The starting design is a 64-residue helical minibinder against ADP-ribosylation factor, a small GTPase of membrane traffic. It lays its third helix across the target, with its second helix supporting one edge. Every structure and binding outcome here comes from a computed prediction of the interface, not from measurement.

Target: MGNVFANLFKGLFGKKEMRILMVGLDAAGKTTILYKLKLGEIVTTIPTIGFNVETVEYKNISFTVWDVGGQDKIRPLWRHYFQNTQGLIFVVDSNDRERIGEAKEELMRMLAEDELRDAVLLIFANKQDLPNAMNAAEITDKLGLHSLRNRNWYIQATCATSGDGLYEGLDWLSNQLKNQK

Starting design: SPREEYRREEEESIRTLREIGADEEEIEELRQLFEQYRNASEETRTIFLIIVKFFLKLLKILAQ

Predicted starting complex, target first:
């Protein structure tokens, strides 16, 4: 009799889920990646304060996207999504030298959260097809990625509209998540 | 050819999903998803395949 409850609880609590967050400043190219996915149901939250969250779920995988930056009053809502997050994808517009400092500030603020302490970090240096885009080395310097301690991170140059670089970045991320298992 | 490569990727993806333990209804859902993108632009098909492979790889990790 007790084994029925034990087996039920193992089924409900022993099954791992995987949560991946994809964030970055608006217009960095995140939605191009997300909208080409039709594997699962999109769950959209449109808060009265302009916090737009899009989630693609497929079985036990959750992939959630939102814009960082802007209104400070919506930041407490972000912590809900940080819980149980295994991977963080930060998308940067490589051609936007004016906002790269803001991107750094938002990234470092997120990485300071305890809930993201163990998350693997993938940086997509997007829009590399543009002639004046910063290369990955320059973005690494401007985001201060070499100063990160005890953080598993990688930067990948991408063009989200063509798909260039996406496989390489996502392959790295999945391999790191496999090693954490 | 691009059509042969897409079919090959579909077959590999289905094989992977079966290996993970998906039932035939779930396999059919994946087939329908591949059919939905069969005539999409080359760029859209490329990104679709990259993302399907990513999700299947994550599912395989979770199934272990």
């Amino acid at each position: 009799m007790g084994n029925v409850f034990a087996n039920l609880f193992k089924g409900l609590f022993g099954k791992k889920e995987m949560r991946i967050l994809m964030v970055g400043l608006d217009a960095a190219g995140k939605t191009t990646i997300l909208y080409k996915l039709k594997l699962g149901e999109i769950v959209t939250t449109i808060p009265t304060i302009g916090f737009n969250v899009e989630t693609v779920e497929y079985k036990n995988i959750s992939f959630t996207v939102w814009d960082v930056g802007g209104q400070d009053k919506i930041r407490p809502l972000w912590r809900h999504y940080f819980q149980n997050t295994q991977g963080l994808i930060f998308v940067v517009d490589s051609n936007d030298r004016e906002r790269i400092g803001e991107a750094k500030e938002e990234l470092m603020r997120m990485l300071a959260e305890d809930e993201l302490r163990d998350a693997v970090l993938l940086i997509f240096a997007n829009k590399q097809d543009l002639p004046n885009a910063m290369n990955a080395a320059e973005i690494t310097d401007k985001l201060g990625l070499h100063s990160l301690r005890n953080r598993n991170w990688y930067i990948q140059a991408t063009c989200a509209t063509s798909g260039d670089g996406l496989y390489e970045g996502l392959d790295w991320l999945s391999n790191q998540l496999k090693n954490q298992k | 050819s691009p059509r042969e490569e897409y079919r090959r990727e579909e077959e590999e993806s289905i094989r992977t999903l079966r290996e993970i333990g998906a039932d035939e209804e779930e396999i059919e859902e994946l087939r329908q998803l591949f059919e939905q993108y069969r005539n999409a632009s080359e760029e859209t098909r490329t990104i679709f395949l990259i993302i399907v492979k990513f999700f299947l790889k994550l599912l395989k990790i979770l199934a272990q």

On helix 3, binder I51, F54, F55 and L58 cover a hydrophobic surface that includes target L37, I61, F63 and L170. Binder K57 forms a salt bridge with target D171, and binder E26, on helix 2, forms another with target K59. This is the first template, meaning the best design so far, from which each new design is made and against which it is judged.

Following E26H and L58F, the complex is predicted to be far less stable. The binder has no reliable placement, so its new contacts are unknown. Histidine probably weakens the salt bridge to target K59, and phenylalanine may crowd the space that leucine fills between target M18, I61 and S174.

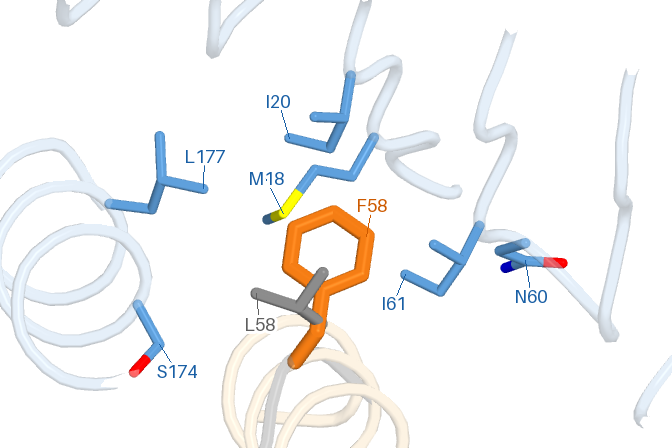
L58F is overlaid on the template's pose near target M18, I61 and S174, with the old side chain gray, the new one orange and target residues blue. Dashes in these pictures mark polar contacts in a single prediction; the text counts only contacts that most of the models share.

The computed binding call for I47V with L59E is a gain. Valine keeps target K36 and L166 while releasing S162 and G163. Glutamate gives up leucine's contact with target Y58 but hydrogen-bonds to the backbone of target N60 and I61. Anchoring that loop plausibly helps, though neither substitution is tested alone. Both enter the template.

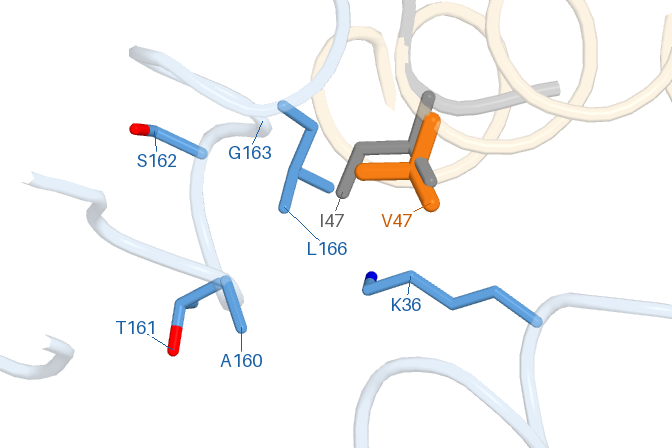
I47V is shown beside target K36, S162, G163 and L166.

If we introduce T44Y and L62S, we can expect much looser binding. Tyrosine still rests against target K36 but lacks threonine's hydrogen bond to it. Serine offers a hydrogen bond to target N60 in place of leucine's broad packing over target K16, E17, M18, N60 and I61. Both ends of helix 3 appear to lose grip.

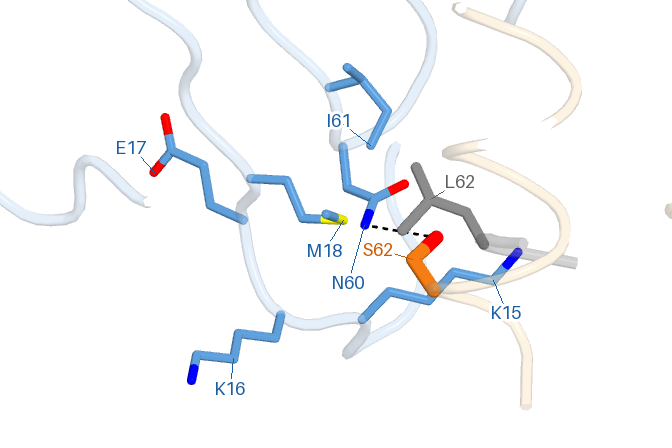
L62S is shown with target K16, E17, M18, N60 and I61.

With I61K and L62M, the modelled complex is far less stable, and no dependable arrangement emerges. In the template, binder I61 lies against target K178, so a lysine there could bring like charges together. Methionine may also hold the patch around target M18 less firmly than leucine does.

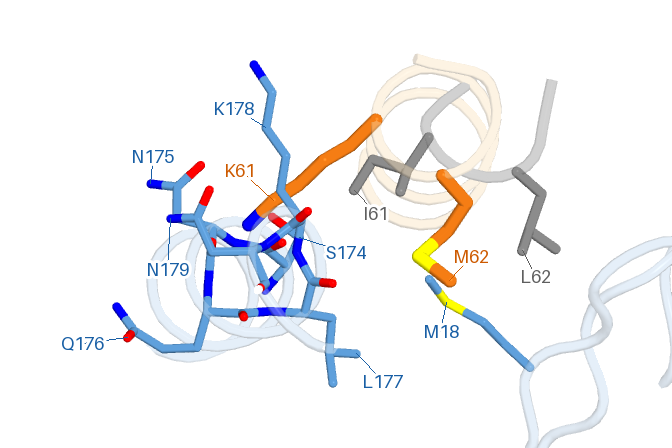
I61K and L62M are overlaid on the template's pose near target M18, L177 and K178.

For E43D with L56I, the predicted call is a loss. The shorter aspartate keeps target S162 but not T161, and isoleucine only grazes the target Y58 that leucine packs against. Binder T44 and L62 also shed some packing. Branching close to the backbone may suit position 56 poorly, but the two effects are not separated.

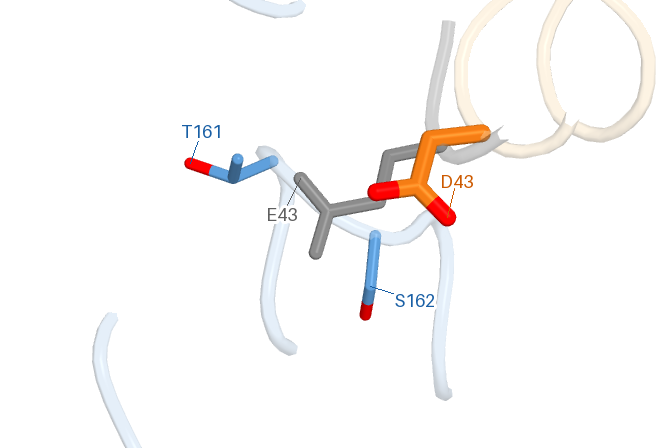
E43D is shown next to target T161 and S162.

Introducing L17F and I61A gives much looser predicted binding, with the binder's position left uncertain. Binder L17, on helix 1, hardly reaches target Y58, so a ring there may mainly disturb the binder's own fold. Alanine removes most of the side chain that meets target K178, another plausible cost.

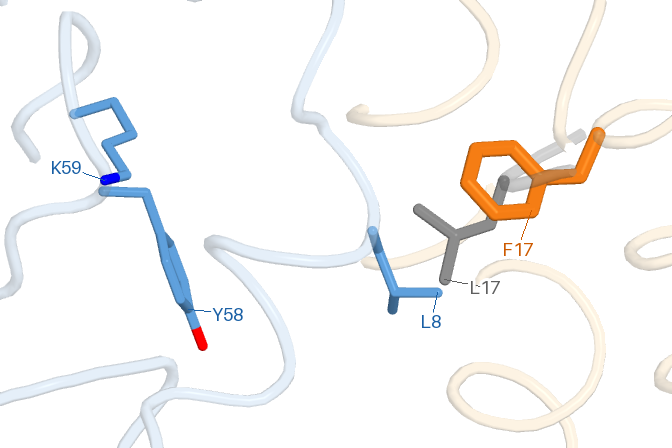
L17F is shown with target L8, Y58 and K59.

Following Y37L and I51F, the complex is predicted to be more stable. Binder I51 touches only target L37, whereas phenylalanine reaches target I33, L37, F63 and L170, suggesting that it fills a hydrophobic pocket left partly empty. On helix 2, the new leucine trades tyrosine's hydrogen bonds to the backbone of target K36 and K38 for packing against target L39. This design becomes the template.

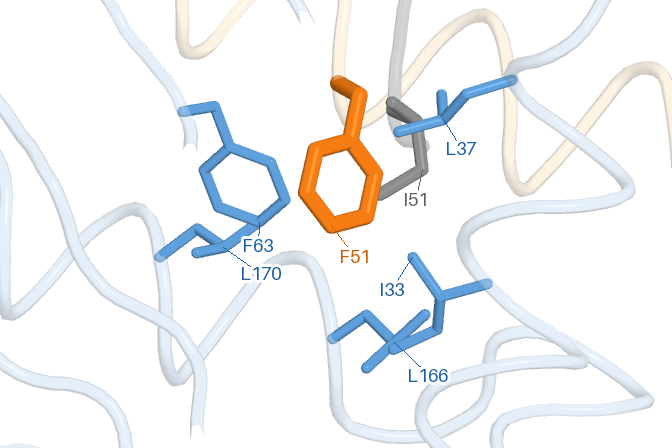
I51F is shown among target I33, L37, F63 and L170.

The computed call for E43L with F48D is a large loss. No trustworthy pose results, so only the old contacts offer clues. Leucine replaces a polar side chain beside target T161 and S162, while aspartate puts a charge where phenylalanine meets target F5 and L37. Each appears mismatched to its surroundings.

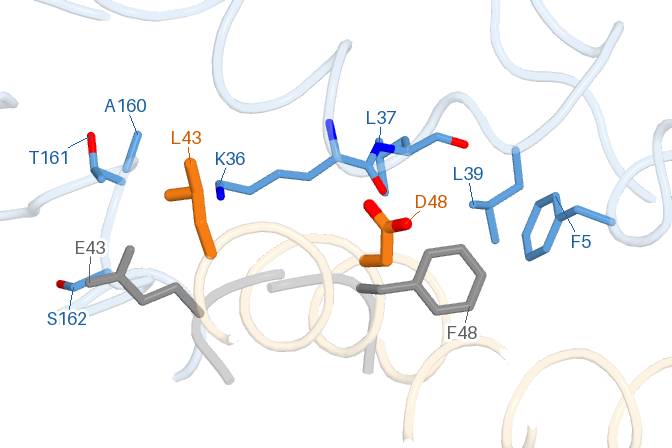
E43L and F48D are overlaid on the template's pose near target F5, L37, T161 and S162.

If we introduce V47Q and K57H, the prediction is much looser binding, without a well-defined complex. Histidine is shorter than lysine and mostly neutral, so it is unlikely to keep the salt bridge to target D171 along with the hydrogen bonds to target S174 and N175. Glutamine brings a polar group to where valine meets target K36 and L166.

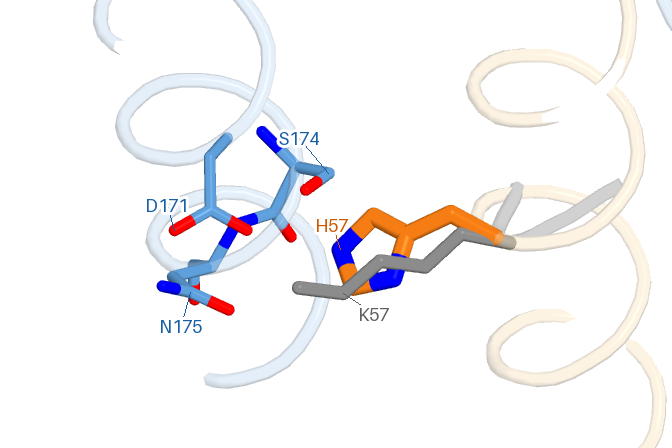
K57H is overlaid on the template's pose beside target D171, S174 and N175.

After L33Q and E43D, the modelled complex is more stable. Binder position 33 shifts from target F5 to target L39 and E41, a partly polar edge that may suit glutamine. Aspartate here keeps both target T161 and S162, and binder F54 gains target I20. Since E43D also appears in an earlier losing pair, L33Q is the likelier contributor, though this is unproven. Both are carried forward.

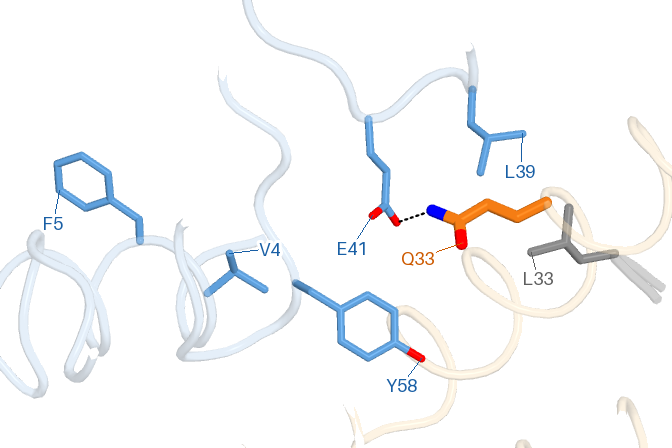
L33Q is shown with target F5, L39 and E41.

The predicted call for L30K with D43G is a large loss. Lysine still lies against target Y58, as leucine does, while glycine keeps only faint contact with target K36, T161 and S162. Glycine may also loosen helix 3, and lysine may be costly in a partly buried site. The contacts alone hardly explain so large a drop.

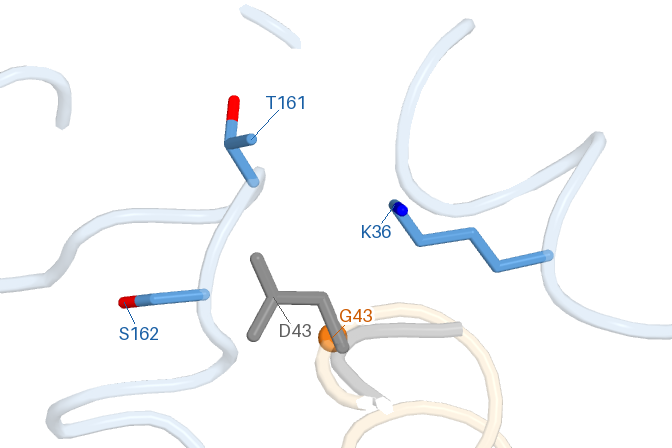
D43G is shown near target K36, T161 and S162.

With L17F and F51M in place, we can expect looser binding. Binder position 17 stays at the fringe of target Y58 and K59. Methionine retains target L37, F63 and L170 but loses I33. Although binder F54 picks up target F63, a flexible chain probably fills the pocket less well than a ring.

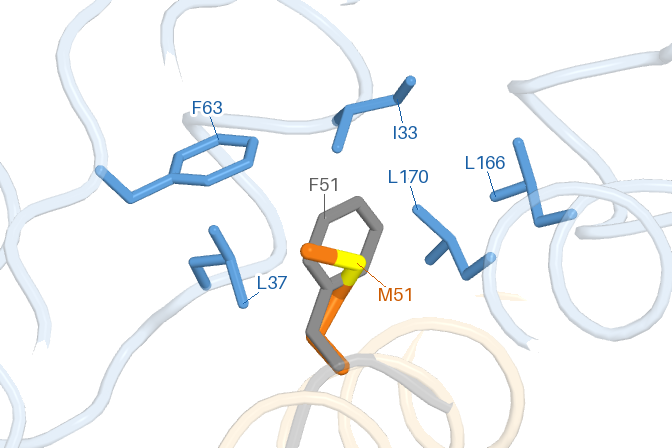
F51M is shown among target I33, L37, F63 and L170.

Following F51W and F55M, the computed complex is far less stable. Tryptophan meets the same target residues as phenylalanine, so any cost of its bulk is not evident in its own contacts. Methionine keeps target I61 but exchanges target Y58 and F63 for F9. Binder F54 and L62 also lose target I20 and E17 respectively, which suggests a less well-seated helix.

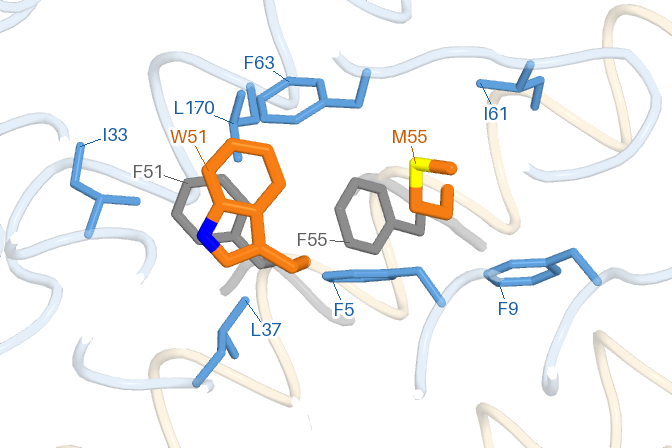
F51W and F55M are shown with target F9, I33, L37, I61 and F63.

For E25A with E59F, the computed binding call is a loss. Binder position 25 has no consistent target contact in either form. Phenylalanine stays against target K59 and I61 but cannot make glutamate's hydrogen bonds to target N60 and I61, and binder K57 loses its own to target S174 and N175. New contacts from binder Q36 and F48 apparently do not compensate.

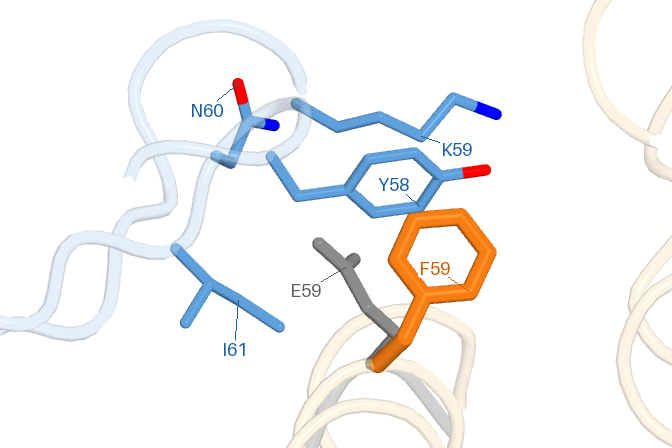
E59F is shown beside target K59, N60 and I61.

If we introduce D43N and I61V, predicted binding holds about steady, and the template is kept. Asparagine preserves the contacts with target T161 and S162, and valine the one with target K178. This suggests that position 43 does not require a charge and that position 61 accepts a slightly smaller branched side chain.

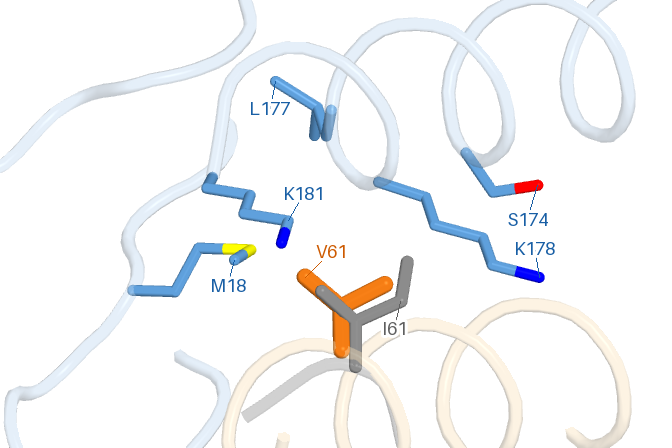
I61V is shown near target L177, K178 and K181.

After E29Q and T46I, the modelled complex is about equally stable, so neither is adopted. Before and after, binder position 29 makes no lasting target contact and position 46 only brushes target S162, which probably explains the indifference.

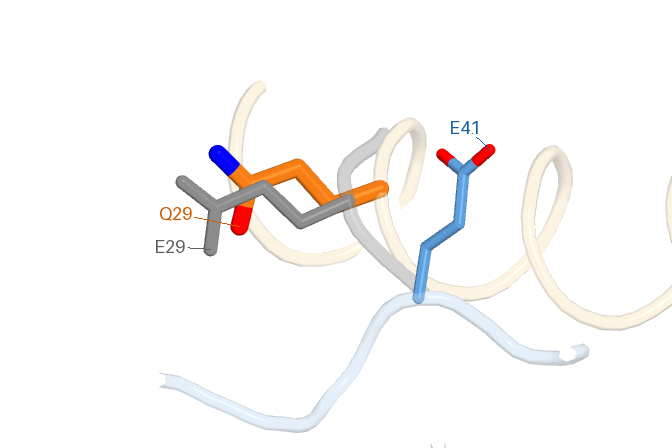
E29Q is shown with target E41.

The best design overall is the one made by L33Q and E43D, which also carries Y37L, I47V, I51F and L59E. It is predicted to bind far better than the starting design, and its interface is modelled with confidence.

Final design: SPREEYRREEEESIRTLREIGADEEEIEELRQQFEQLRNASEDTRTVFLIFVKFFLKLEKILAQ

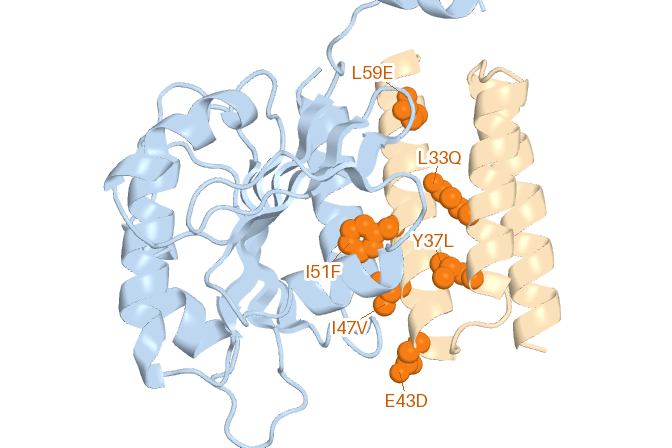
The whole final complex is shown with the target pale blue, the binder pale orange and side chains that differ from the start as orange spheres.

The predictions favor a helix with a hydrophobic centre and polar anchors around it. Binder F51 occupies the pocket of target I33, L37, F63 and L170, while F54, F55 and L58 extend the cover across target M18, I20, Y58, I61 and L173. Alongside, lysine at binder position 57 reaches target D171, S174 and N175, and glutamate at 59 bonds to the backbone of target N60 and I61.

At one end of that helix, the favored binder residues are a polar side chain at 43, a hydrogen-bonding threonine at 44 and nonpolar side chains at 47 and 48. At the other, they are isoleucine or valine at 61 and leucine at 62. From helix 2, binder Q33 and L37 cover target L39, binder L30 meets target Y58, and binder E26 pairs with target K59.

Because the substitutions come in pairs, advice on any single position is an inference. With that limit, the predictions argue against replacing the phenylalanines at binder positions 51 and 55, enlarging 58, putting charge at 30, 48 or 61, cutting 43, 61 or 62 down to a very small residue, and giving up the polar anchors at 57 and 59.